# Tuning a minibinder against a Flavobacterium DUF4251 protein

The target is a DUF4251 domain-containing protein from an unclassified Flavobacterium.

Target sequence: MTSVCFAQTTGDAKVDEMIKKMKQQQQSNASITYTFKGKTYKDAAMTDTTKKGYYQVLSSLIADKTPDSTILISFMGTASGTHQFGEKNNGSIVMLNGSVYQMKGTVTIVIKGAKASGSFQGELYLVRQKNPKPDAKSSGKISGTFKI

Starting binder: KKYSKKERVLIKQILFAYIFEDDEKIKKIIIDAIEKVAKNKKMTKEIKKILKELKKAKGHESEILAFELIVEFNK

Predicted complex (target, then binder):
């Protein structure tokens, strides 16, 4: 029994189980902090498995609230060091104020077993709904940190 | 808003599950679940367009489209 299990369901048992597992995997101390245009956002965080060959950190607690902001840090690799993202399938994404941005930049991560910490910096490129490709011009710089 | 808070939260949770999933068969199941939840009410043309593109998309493009769906369902 878990206190985070909600009565609301998708109507699909497999998807309901997946959502339940994600909520159970939320680490109480995992967090991500980022700054864009002088405003700082801080959220709980969760990480993904390395099955995809990627390391992913997703902000916003999977709970009974709609997101005001969301960030996905995604890069290829599973080792400590500095990694580039924003090339082809190595992109990171930020959702802020009803807009979606692709982020291009770098992350420096230290991995010790199941724990990790990192810093990242990059630039946001607006994704327009008429064309899913990002703008050529940057909307501004972003930076942040995470701890798993 | 067109969708209730409960519906928007559920759709967000489904789309987060989609982002973390890499099995294409399971991704199709996840998209079907979005359609079940959304079809309790008429979907807008923009939501239908993004869902059509999401079914074709792979990799990073599919993650971008998933976030665009979250935005559209919150309108």
């Amino acid at each position: 029994m878990t206190s985070v299990c909600f009565a609301q369901t998708t109507g699909d048992a497999k998807v309901d189980e997946m959502i339940k597992k994600m909520k159970q995997q939320q680490q109480s101390n995992a967090s991500i902090t980022y700054t864009f245009k002088g405003k700082t956002y801080k959220d709980a965080a969760m990480t993904d498995t390395t099955k995809k060959g990627y390391y992913q950190v997703l902000s916003s607690l999977i709970a009974d609230k709609t997101p005001d902001s969301t960030i996905l840090i995604s890069f290829m690799g599973t080792a400590s060091g500095t990694h580039q993202f924003g090339e082809k399938n190595n992109g990171s994404i930020v959702m802020l104020n009803g807009s979606v941005y692709q982020m291009k930049g770098t992350v420096t991560i230290v991995i010790k077993g199941a724990k990790a910490s990192g810093s990242f910096q990059g630039e946001l490129y607006l994704v327009r709904q008429k064309n899913p490709k990002p703008d050529a011009k940057s909307s501004g710089k972003i930076s942040g940190t995470f701890k798993i | 808003k067109k969708y209730s808070k409960k519906e928007r939260v559920l759709i967000k949770q489904i789309l987060f599950a989609y982002i973390f999933e890499d099995d294409e068969k399971i991704k199709k199941i996840i998209i079907d679940a979005i359609e079940k939840v959304a079809k309790n009410k008429k979907m807008t043309k923009e939501i239908k367009k993004i869902l059509k593109e999401l079914k074709k998309a792979k990799g990073h493009e599919s993650e971008i489209l998933a976030f665009e769906l979250i935005v559209e369902f919150n309108k």

Every structure and outcome here comes from computation, so "affinity" means a prediction and never a measurement.

## Lys5→Pro, Ile19→Glu, Asp22→Ala and Glu72→Arg

Binder Lys5 and Ile19 only graze the target, while Asp22 rests against its Lys52 and Glu72 hydrogen-bonds to its Gln129. Predicted affinity falls sharply.

Pro5, Glu19 and Ala22 make no lasting contact, and Arg72 meets Gln129 without the hydrogen bond. Binder Phe16 and Phe67 also lose leucine partners, so the damage may be widely shared.

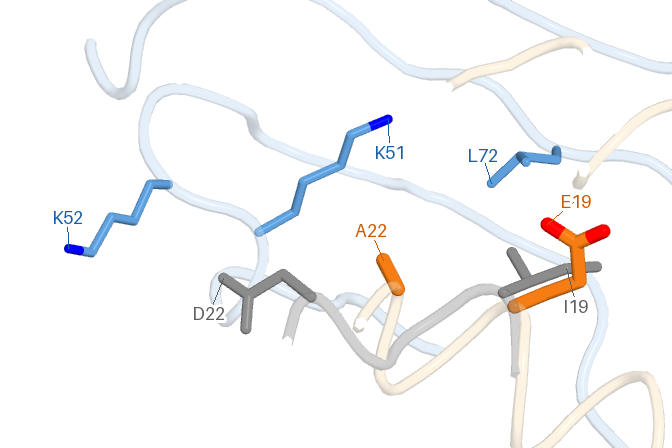
Ile19→Glu and Asp22→Ala near target Lys51, Lys52 and Leu72, with old side chains gray, new ones orange and target residues blue. Throughout, dashed lines are the polar contacts of just the one model drawn; the text goes by what most predictions agree on, which may be fewer bonds.

## Glu7→Tyr, Leu10→Ile, Lys36→Arg and Glu63→Arg

Binder Leu10 lies against target Gln8 and Thr10, and Glu63 hydrogen-bonds to target Gln56; Glu7 and Lys36 touch little or nothing. The mutant is predicted to bind worse.

Arg36 gains a salt bridge to target Asp12, but Ile10 and Arg63 keep only glancing contacts, and Tyr7 finds none. The losses plausibly outweigh the new bridge.

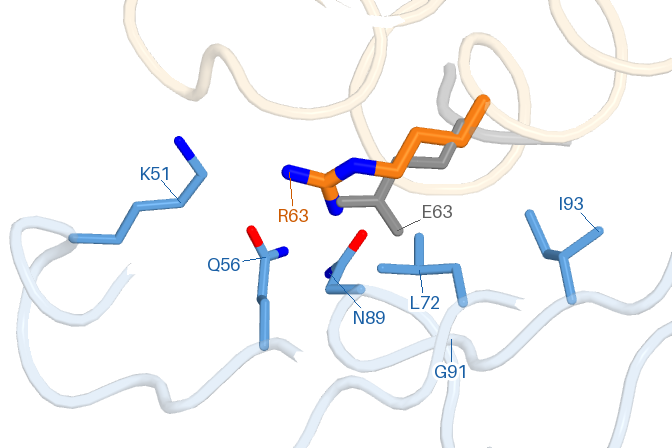
Glu63→Arg with target Lys51, Gln56, Leu72 and Ile93.

## Ile29→Met and His60→Phe

Binder Ile29 brushes target Asp12 and Val15. His60 sits against target Asn89, Gly91 and Ile93 and hydrogen-bonds to Gln102. Predicted affinity rises, making this mutant the incumbent.

Met29 reaches target Asp12 and Lys14, while Phe60 covers Gly91 through Ile93 and touches Gln102 without a hydrogen bond. A nonpolar ring may suit this patch, though either substitution could be responsible.

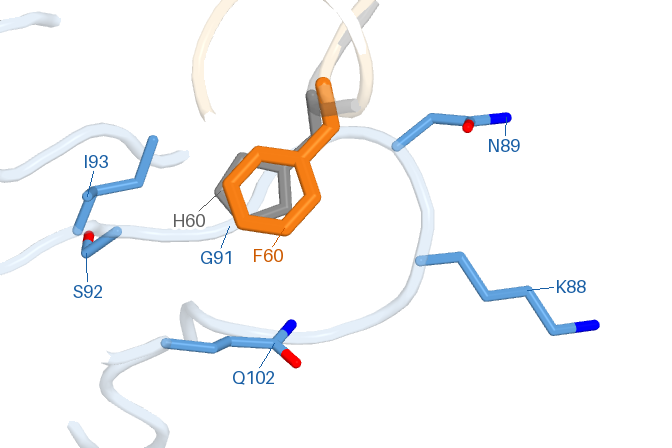
His60→Phe with target Asn89, Gly91, Ser92, Ile93 and Gln102.

## Phe60→Gly and Lys75→Gln

This mutant removes the binder's ring from the Gly91–Ile93 patch and changes Lys75, which has no stable partner in the incumbent. The result is a predicted loss.

Gly60 only skims the target loop, and Gln75 stays free. The missing ring is the likelier cause, especially as glycine also tends to destabilize helices.

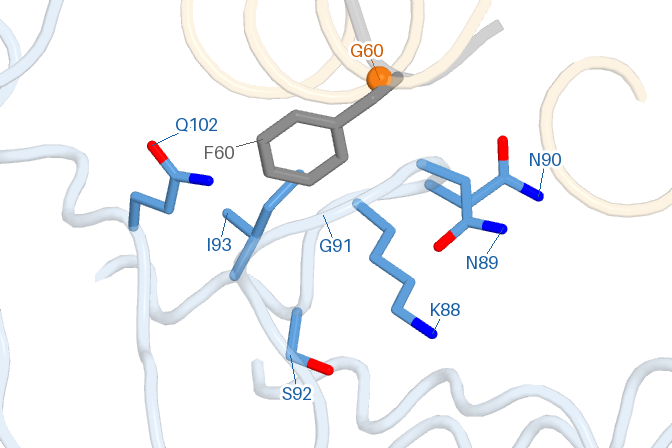
Phe60→Gly beside target Asn89 through Ile93 and Gln102.

## Ala33→Met

Ala33, on the binder's second helix, nestles against target Val15. With methionine there, predicted affinity is lower.

Met33 touches target Thr10 and Asp12 instead, and binder Leu10 loses its hold on Thr10. The spot seems to favor a small side chain that lets the helices sit close.

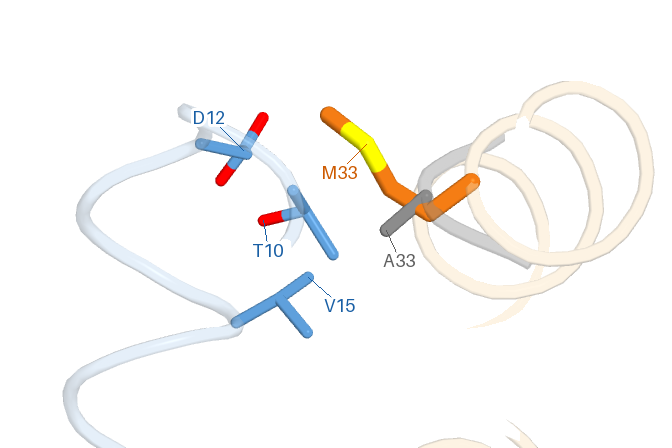
Ala33→Met with target Thr10, Asp12 and Val15.

## Ile30→Leu and Glu72→Met

Binder Ile30 contacts target Met18, and Glu72 hydrogen-bonds to target Gln129. Predicted affinity falls.

Leu30 keeps Met18 and adds Val15, but the side chain of Met72 cannot replace the hydrogen bond. Binder Phe67 also slips off target Leu72. Either loss could offset the added nonpolar contact.

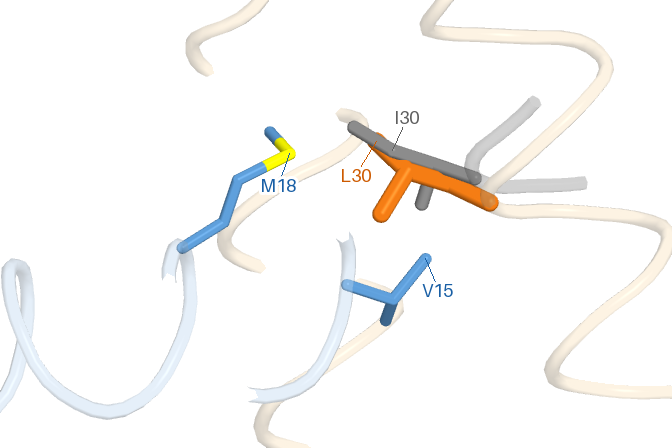
Ile30→Leu with target Val15 and Met18.

## Lys5→Glu, Phe16→Val, Glu21→Lys and Lys36→Ala

Binder Phe16 sits among target Met22, Leu58, Leu61 and Thr70, and Lys5 leans on target Lys65. Glu21 and Lys36 make only light contact. This combination is predicted to bind worse.

Val16 retains Met22 and Leu61 but no longer reaches Leu58 or Thr70, and the other new residues hardly engage. Valine may underfill the pocket, although the accompanying charge changes cloud that reading.

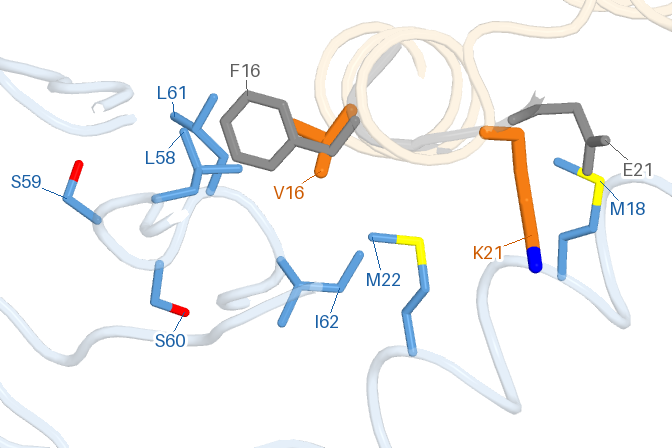
Phe16→Val and Glu21→Lys with target Met18, Met22, Leu58 and Leu61.

## Ile30→Met, Lys49→Asp, Glu72→Leu and Asn74→Val

Binder Ile30 and Glu72 again start out paired with target Met18 and Gln129, while Lys49 and Asn74 sit at the interface's fringe. Predicted affinity is lower.

Met30 adds target Val15 and Val74 finds Thr66, but Asp49 and Leu72 lack partners, and binder Phe67 loses target Met95. Each replacement of Glu72 so far accompanies a predicted loss, though none isolates it.

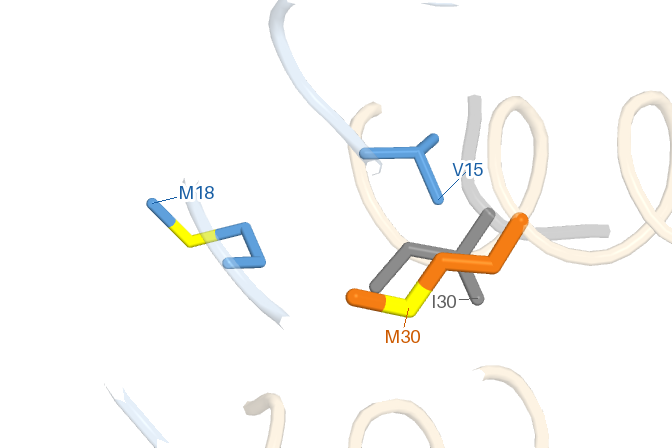
Ile30→Met with target Val15 and Met18.

## Gln13→Met and Glu63→Gly

Binder Gln13 touches target Ile19 and Leu61. In the incumbent, Glu63 forms a salt bridge with target Lys51 and lies against Leu72. The pair brings a predicted loss.

Met13 extends to target Lys23 and Ile62, but Gly63 gives up both the bridge and the packing. Together with the arginine mutant, this suggests a preference for an acid at position 63.

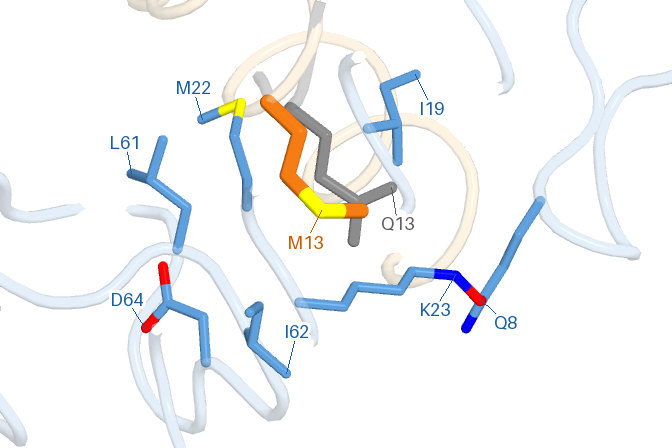
Gln13→Met with target Ile19, Lys23, Leu61 and Ile62.

## Phe16→His

Binder Phe16 occupies the pocket lined by target Met22, Leu58, Leu61 and Thr70. With histidine alone swapped in, predicted affinity is higher, and the mutant becomes the incumbent.

His16 leaves Thr70, adds Met46, Ser60 and Ile62, and hydrogen-bonds to the backbone of Leu61. It probably helps by keeping a compact ring in the pocket while satisfying a polar backbone group, which the side chains of phenylalanine and valine cannot do.

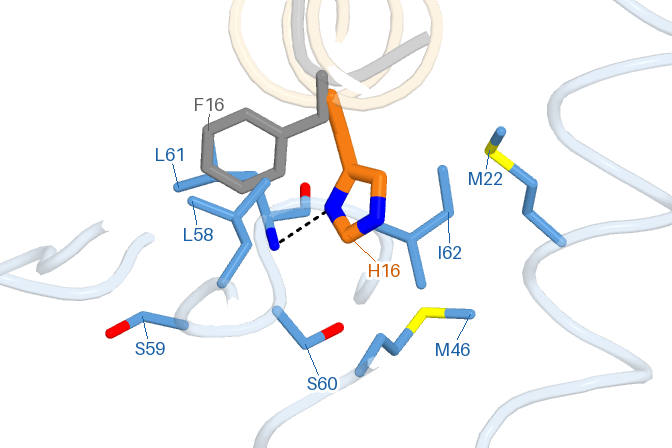
Phe16→His with target Met22, Met46 and Leu58 through Ile62.

## Lys12→Asn, Ala17→Leu, Met29→Ile and Ile70→Lys

Binder Lys12 touches target Leu61 and Thr66 and hydrogen-bonds to the Pro67 backbone. Ala17 meets target Met22, Met29 meets Lys14 and Val15, and Ile70 meets Met95. The result is a predicted gain, and all four substitutions carry forward.

Asn12 bonds to the target's Lys65 backbone, while Lys70 takes over the Pro67 bond and lies along Leu61, Thr70 and Met95. Leu17 spreads across target Met18, Ile19 and Met22; the restored Ile29 makes little contact. Better anchoring of the loop and fuller nonpolar packing may both contribute.

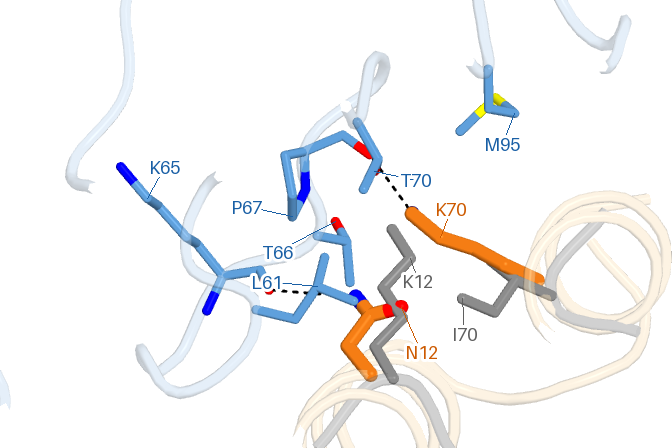
Lys12→Asn and Ile70→Lys with target Leu61, Lys65, Pro67, Thr70 and Met95.

## Val9→Ile

Binder Val9 rests on the target loop at Asp64, Lys65 and Thr66. Predicted affinity is essentially unchanged, so the incumbent stays.

Ile9 keeps Asp64 and Lys65 but drops Thr66. This polar stretch apparently offers little reward for extra hydrocarbon.

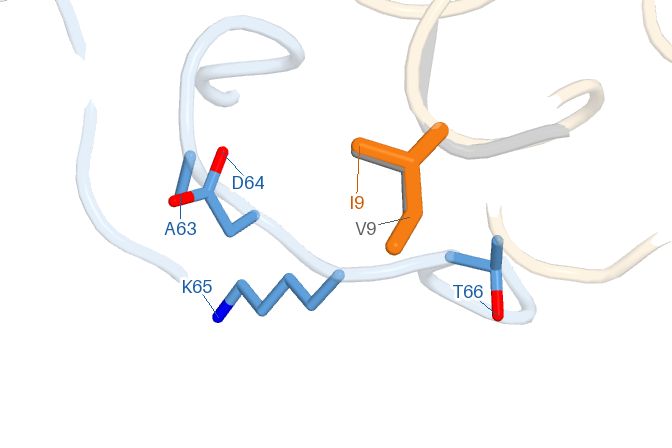
Val9→Ile with target Ala63 through Thr66.

## Gln13→Tyr and His16→Tyr

Binder Gln13 now hydrogen-bonds to target Asp64 and to the backbone from Leu61 to Ala63, while His16 bonds to the Leu61 backbone. The double mutant is predicted to bind far worse.

Tyr13 keeps none of those bonds, and Tyr16 bonds to the Ser59 backbone instead. Binder Asn12 loses its bond to target Lys65 too. The bulkier rings seem to disrupt the network holding this loop, though their effects cannot be separated.

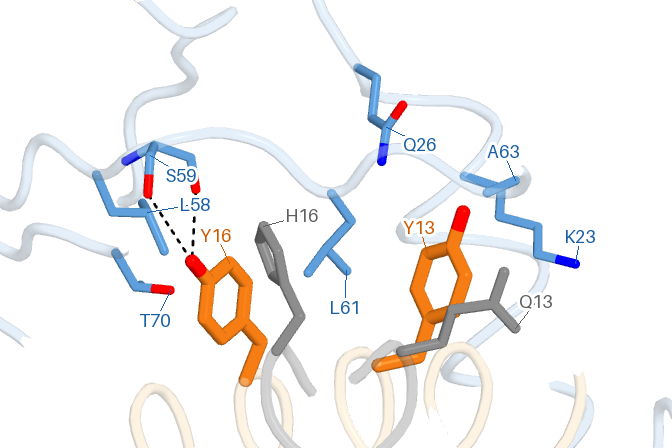
Gln13→Tyr and His16→Tyr with target Lys23, Leu58, Ser59, Leu61 and Ala63.

## Lys6→Arg and Asn40→Arg

Binder Lys6 contacts target Cys5 and Phe6, and Asn40 has no regular partner. Predicted affinity holds about level, and the incumbent remains.

Arg6 shifts to target Ala7, and Arg40 hydrogen-bonds to the Thr9 backbone. Contacts near the target's N-terminus may matter little, or may be offset by binder Ile64 losing target Ile93.

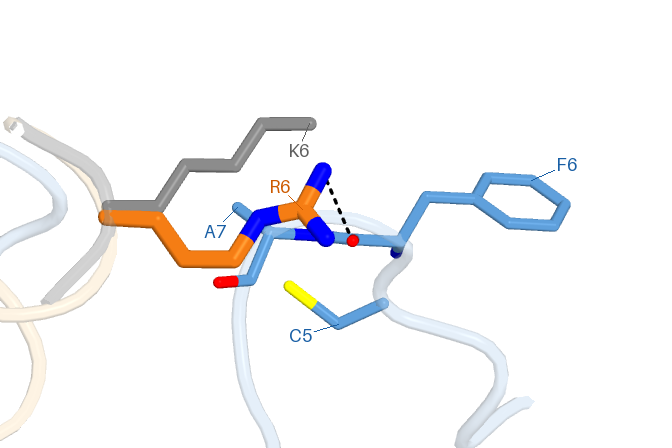
Lys6→Arg with target Cys5, Phe6 and Ala7.

## Phe60→Leu

Binder Phe60 spans target Asn89, Gly91, Ile93 and Gln102. Predicted affinity falls with leucine.

Leu60 reaches only Gly91 and Ile93, and binder Asn12 and Gln13 lose hydrogen bonds elsewhere. Given the histidine and glycine versions too, this patch appears to prefer a broad, nonpolar ring.

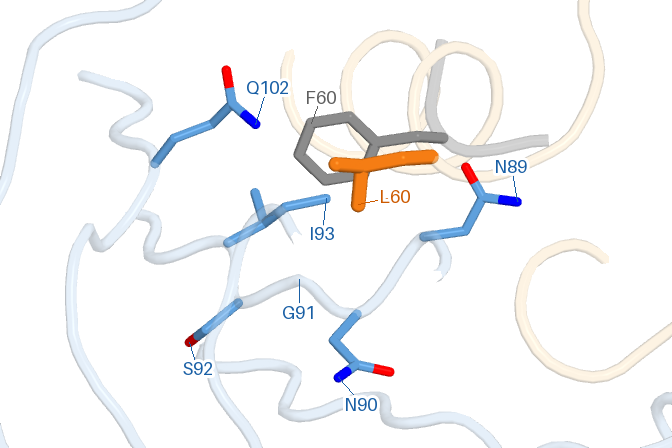
Phe60→Leu with target Asn89, Gly91, Ile93 and Gln102.

## Ile26→Met

Binder Ile26 sits against target Met18. The methionine mutant is predicted to bind worse.

Met26 keeps Met18 and adds Lys14, so local contacts do not explain the result. Binder Asn12 and Gln13 lose bonds to the target's loop backbone, perhaps reflecting a shifted pose.

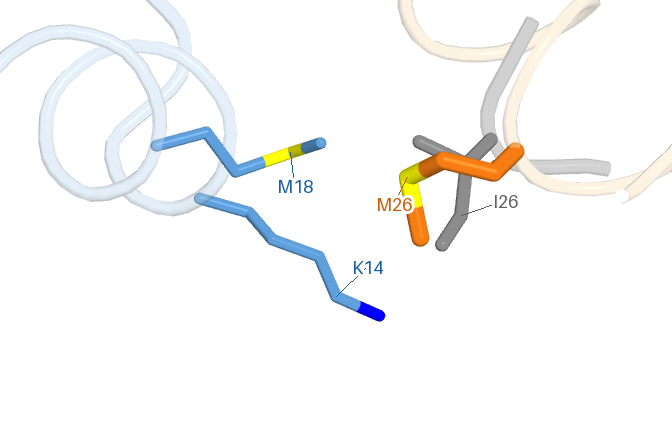
Ile26→Met with target Lys14 and Met18.

## What this target wants

The best design is the incumbent, carrying Lys12→Asn, Phe16→His, Ala17→Leu, His60→Phe and Ile70→Lys. It is predicted to bind far better than the starting binder, with a confidently modelled interface.

Final binder: KKYSKKERVLINQILHLYIFEDDEKIKKIIIDAIEKVAKNKKMTKEIKKILKELKKAKGFESEILAFELKVEFNK

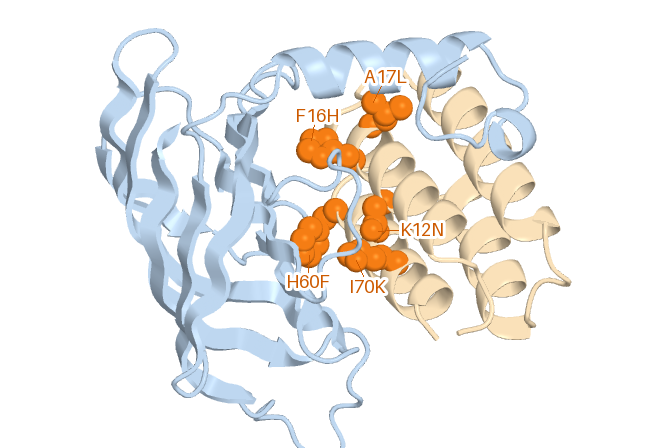
The final complex, with the target pale blue, the binder pale orange and side chains that differ from the start as orange spheres.

The predictions favor polar side chains that grip the target's Leu61–Pro67 loop, largely through its backbone: binder Asn12, Gln13, His16 and Lys70. Of these, only histidine's benefit is shown in isolation.

Around that network, they favor nonpolar packing. Binder Leu17, Ile26, Ile30 and a small Ala33 cover the target helix bearing Val15, Met18 and Met22. Phe60 covers the Gly91–Ile93 patch, while Phe20 and Phe67, never varied, lie on the target's strands. An acid at binder position 63 complements target Lys51 and Gln56, and Glu72 seems worth keeping, though evidence for both comes from combined substitutions.

The predictions argue against shrinking Phe60, placing methionine at 26 or 33, and introducing tyrosines at 13 and 16 together. Extra contacts are a poor guide when the loop's hydrogen bonds are lost along the way.